# Side-chain swaps in a minibinder directed at a glutaredoxin

A protein surface that sets aromatic rings beside acidic side chains poses a mixed chemical problem: a binder must shield the rings from water while leaving the charges solvated or paired. The site studied here, on a glutaredoxin from Alphaproteobacteria, was of this kind.

Target sequence: MAKIEMYYSEWCGFCHRARALLEAKGAQWTGHDVDTVAAARQEMIGRGGGRTVPQIFVDGAPIGGCAELFALEAEGRLDAMLGLAPGDAPDDAPDGAEGSGSTDDAGGSTEDAGG

Starting design, an 84-residue minibinder: SRYNRMKGRILSEEDRIKVIKVAGRVASKNNPGVEPNAEEYIAKIMAAKTLKEAAEVLEKIFSENGLEEYFEQALREVVAALAA

At the outset, binder helices 2, 3 and 4 surrounded the target's loop residue W11, and helix 2 also met target E10, H16, D33 and T36. Each design applied one or two swaps to the best so far, called the working design. Every structure, gain, loss and neutral result was estimated by computation, not measured.

1. The first design combined R25A and A38G. Binder R25, in helix 2, had formed a salt bridge with target E10, and A38, in helix 3, had rested against target W11. The pair ranked far lower and was discarded. No reliable complex emerged, so the loss of a charge pair, the loss of a methyl group and the poor helix propensity of glycine were all possible causes.

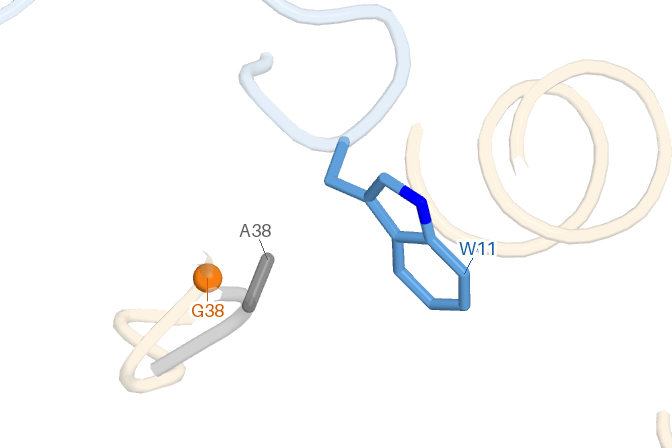
A38G near target W11, overlaid on the earlier pose, with the old residue gray, the new one orange and the target blue. These views use one predicted model apiece and draw its polar contacts as dashes; the text counts only contacts that most of the models share.

2. P36L replaced a proline in binder helix 3 that had only grazed target W11. The predicted effect was neutral, and the proline stayed. Leucine did pack against the tryptophan, which suggested that extra contact with this ring was not sufficient for a gain.

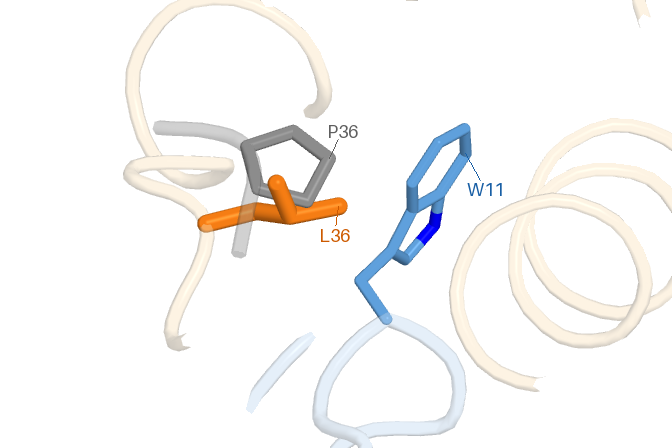
The P36L swap beside target W11.

3. In binder helix 2, I17V shortened a side chain that had lain against target T36. The design ranked about the same and was not adopted. Valine still reached T36, so the additional carbon of isoleucine probably contributed little.

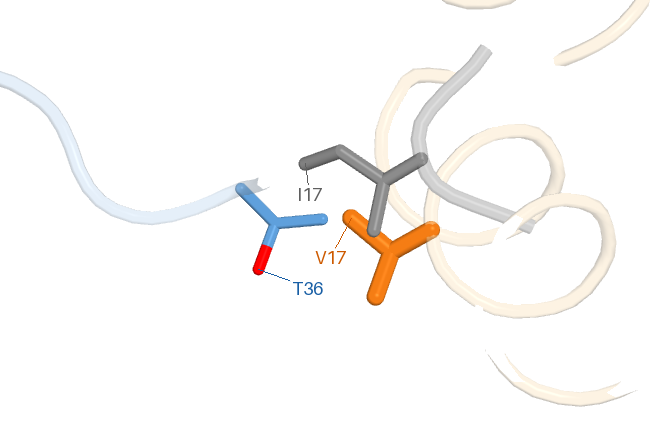
The I17V swap beside target T36.

4. G24F and R25L altered neighbours in binder helix 2, where the glycine had lightly touched target E10 and W11 and the arginine had paired with E10. By the model, this design was far less likely to bind, and it was dropped. Its position on the target was uncertain. A phenyl ring may have found no room where glycine had been, and leucine could not supply the salt bridge.

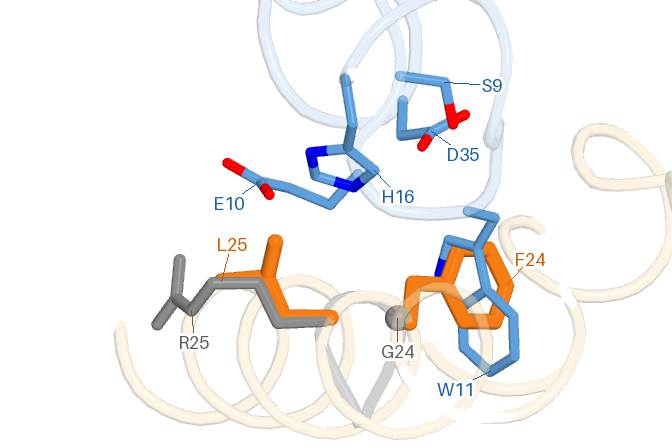
G24F and R25L on the earlier pose, with target S9, E10, W11, H16 and D35.

5. K21R and S28A were also made in helix 2. Binder K21 had contacted target E10 and T36 and formed a salt bridge with D33, while binder S28 had touched target W11 and hydrogen-bonded to H16 and the E10 backbone. The modelled interaction got stronger, and this became the working design. Arginine bridged to both E10 and D33 and hydrogen-bonded to target Y8, whereas alanine kept only the W11 contact. The broad guanidinium group plausibly outweighed the lost serine bonds, although neither swap was tested alone.

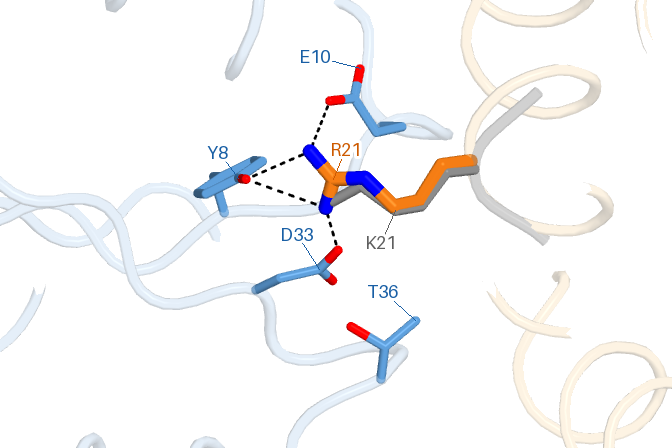
K21R among target Y8, E10, D33 and T36.

6. The next design paired I17M with L58N. Binder I17 had contacted target T36, and L58, in helix 4, had lain against target W11. The predicted effect was strongly negative, and neither swap was kept. There was no dependable structure to inspect, but a polar amide in place of leucine may have disturbed packing around W11 or within the binder. A cost from methionine could not be excluded.

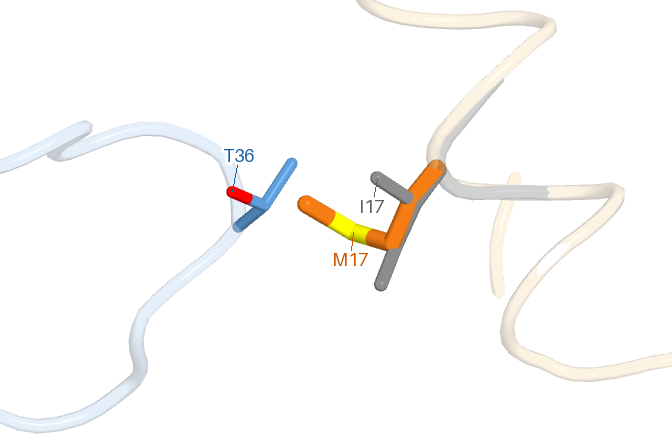
I17M on the earlier pose, next to target T36.

7. P32M and E39P removed one proline from binder helix 3 and introduced another. P32 had made no consistent contact, whereas E39 had formed a salt bridge with target R41. The design ranked higher, and both swaps were carried forward. Methionine settled against target G13 and F14, while P39 had no lasting partner. Elsewhere, binder R25 gained a backbone-to-backbone hydrogen bond with target E10, binder R25 and K29 met target H16, and binder A27, L58 and I61 ceased to pack against W11. New nonpolar contact and a shift in the binder's seating could each have contributed.

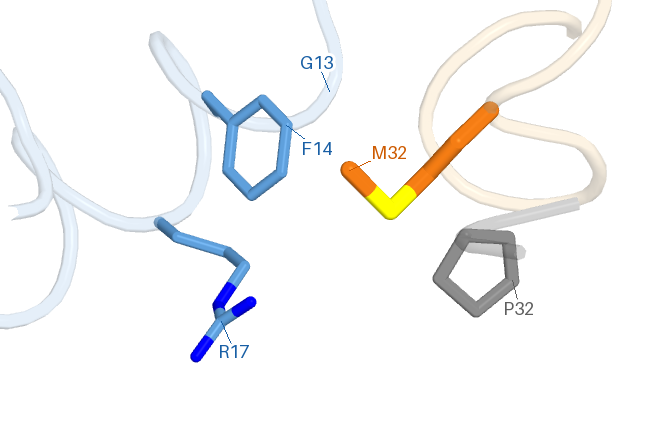
P32M with target G13, F14 and R17, the old binder overlaid on the new pose.

8. K29L exchanged the lysine in binder helix 2 that had leaned on target H16. The model judged the result more likely to bind, making it the working design. Leucine contacted the same histidine, so no change of partner explained the gain. It may have covered the imidazole ring better, without bringing a charge to the interface.

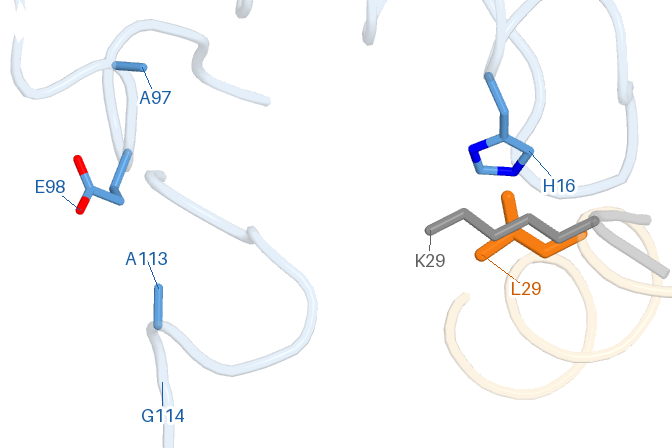
K29L with target H16, A97, E98, A113 and G114.

9. R25Q was combined with I42K. Binder R25 had rested on target H16, and I42, in helix 3, on target W11 and D35. The modelled interaction became much weaker, and the working design stood. The binder could not be placed with confidence. Burying a lysine charge beside the indole may have cost more than the nearby aspartate could repay, though losing the arginine may also have mattered.

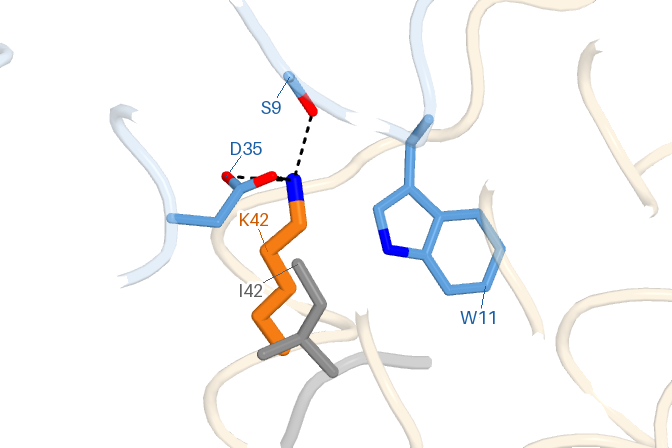
I42K with target S9, W11 and D35.

10. G24L and A27E enlarged two small residues of binder helix 2. Both had brushed target W11, and the glycine had also brushed E10. This design ranked far lower and was set aside, with no trustworthy binding mode. Crowding by leucine was one plausible cause, and a new carboxylate near the indole and the acidic E10 was another.

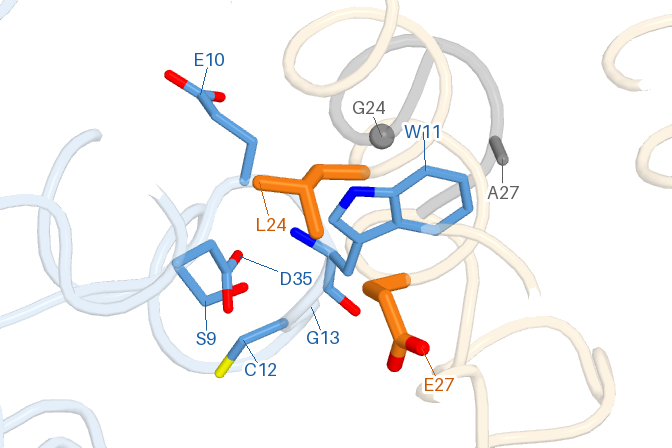
G24L and A27E on the earlier pose, with target S9 to G13 and D35.

11. A28N and I61Y changed binder helices 2 and 4, where alanine had sat against target W11 and isoleucine had scarcely reached it. A large negative effect was predicted, so both were rejected. The new contacts could not be established, but either larger, more polar side chain might have disrupted the fit around the tryptophan.

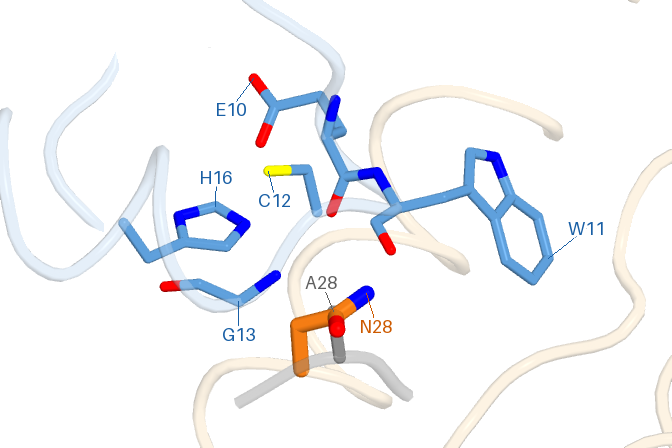
A28N on the earlier pose, with target E10 to G13 and H16.

12. L58I moved the branch point of a side chain in binder helix 4 that no longer had a persistent target contact. The ranking was essentially unchanged, and leucine was retained. Isoleucine likewise made no stable contact, and presumably served the binder's fold about as well.

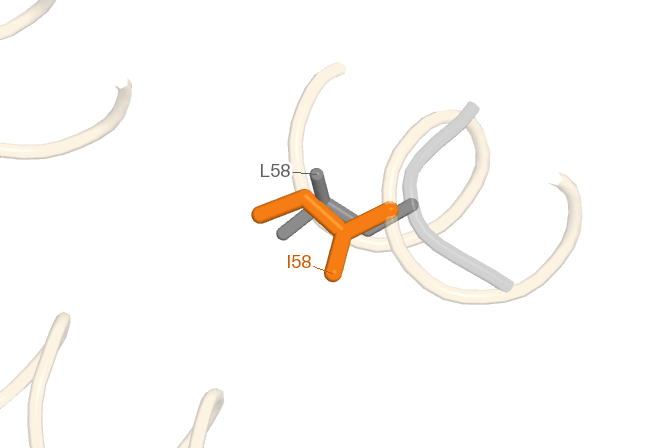
The L58I swap, with no target residue near enough to draw.

13. A28F and A38T replaced two binder alanines that had both packed against target W11. Binding became far less likely, by the model, and the alanines stayed. No convincing complex was obtained. Spaces suited to a methyl group may have been too tight for a phenyl ring or a branched threonine.

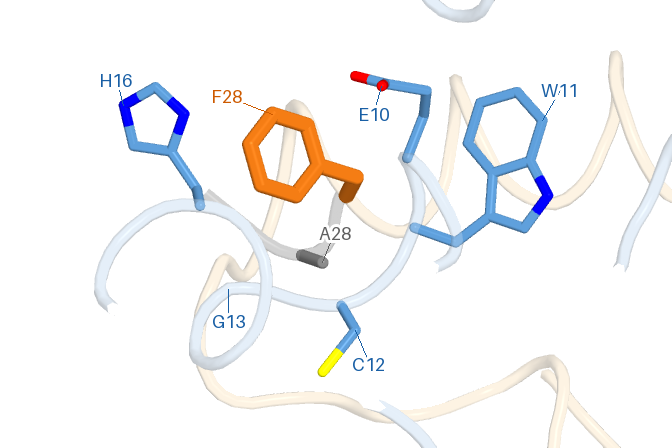
A28F with target E10 to G13 and H16.

14. G24N and R25Q placed two amides in binder helix 2, where glycine had skimmed target E10 and W11 and arginine had contacted H16. The design ranked far below the working design and was not kept. Its contacts were unresolved, but asparagine may have obstructed the approach to the target loop, and glutamine lacked the reach and charge of arginine.

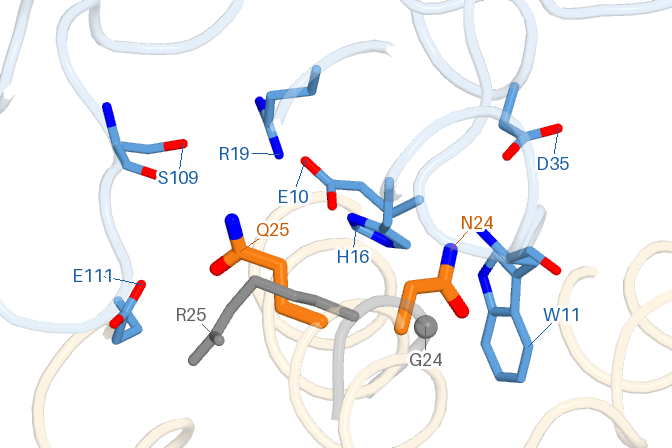
G24N and R25Q on the earlier pose, with target residues including E10, W11, H16 and D35.

15. L29T altered the binder leucine that had covered target H16. The modelled interaction got weaker, so leucine remained. Threonine still touched the histidine, but it probably offered less nonpolar surface, and its β-branched shape is less favourable in a helix.

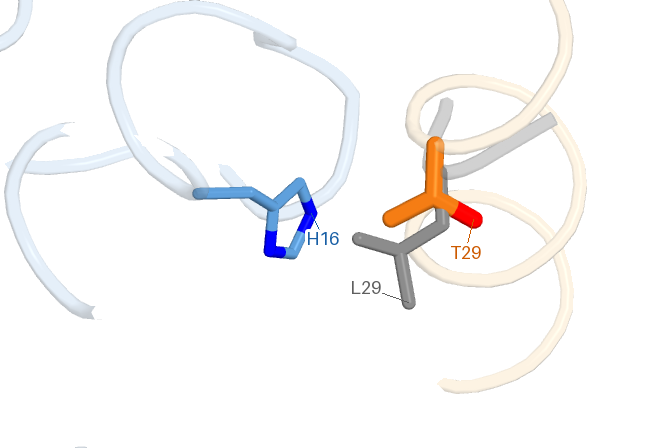
The L29T swap beside target H16.

16. A28L was paired with E35W. Binder A28 had contacted target W11, and E35, in helix 3, had lain against target W11 and C12. The predicted effect was large and negative, and the swaps were discarded. No reliable arrangement was found. Crowding at position 28 would fit the earlier designs, although the added tryptophan could equally have clashed.

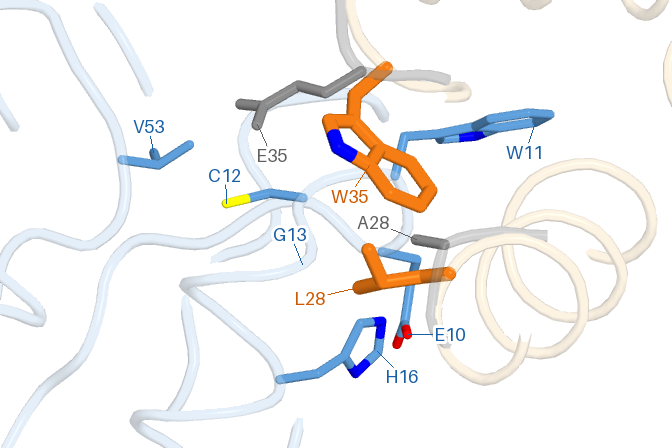
A28L and E35W on the earlier pose, with target E10 to G13, H16 and V53.

The best design overall was design 8, which carried K21R, S28A, K29L, P32M and E39P. It ranked far higher than the start, and its interface was predicted with confidence.

Final sequence: SRYNRMKGRILSEEDRIKVIRVAGRVAALNNMGVEPNAPEYIAKIMAAKTLKEAAEVLEKIFSENGLEEYFEQALREVVAALAA

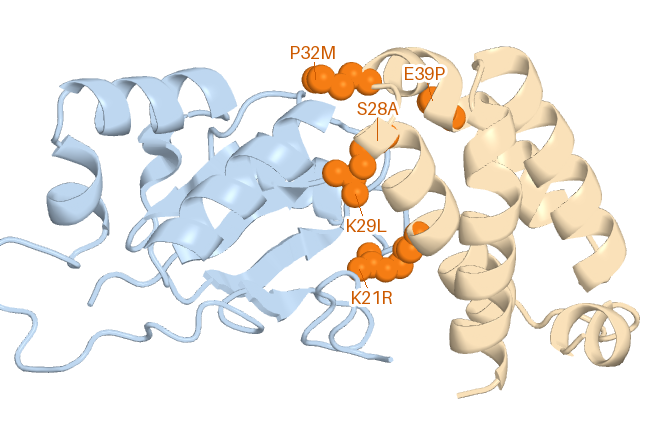
The whole final complex, with the target pale blue, the binder pale orange and side chains that differ from the start as orange spheres.

Taken together, the predictions favoured a close, largely nonpolar enclosure for target W11. Binder A23, A28, V34, E35, A38, Y41, I42 and I45 lined it, and the backbone of I20 supplied a hydrogen bond. Beside this enclosure, the clearest preference was at binder position 29, where leucine outranked both lysine and threonine against target H16. The favoured design also had arginine at position 21, engaging target Y8, E10 and D33, and methionine at position 32, covering target G13, F14 and R17, although each arrived with a second swap. Binder positions 17, 36 and 58 tolerated the single nonpolar swaps tried, and the salt bridge to target R41 appeared dispensable.

The predictions argued against adding bulk or charge close to target W11. They favoured keeping glycine at binder position 24, arginine at 25, alanine at 28 and 38, and isoleucine at 42. Every design that enlarged G24, replaced R25 or put anything larger than serine at position 28 ranked far lower, though these cautions rested on paired swaps that left the individual costs unresolved.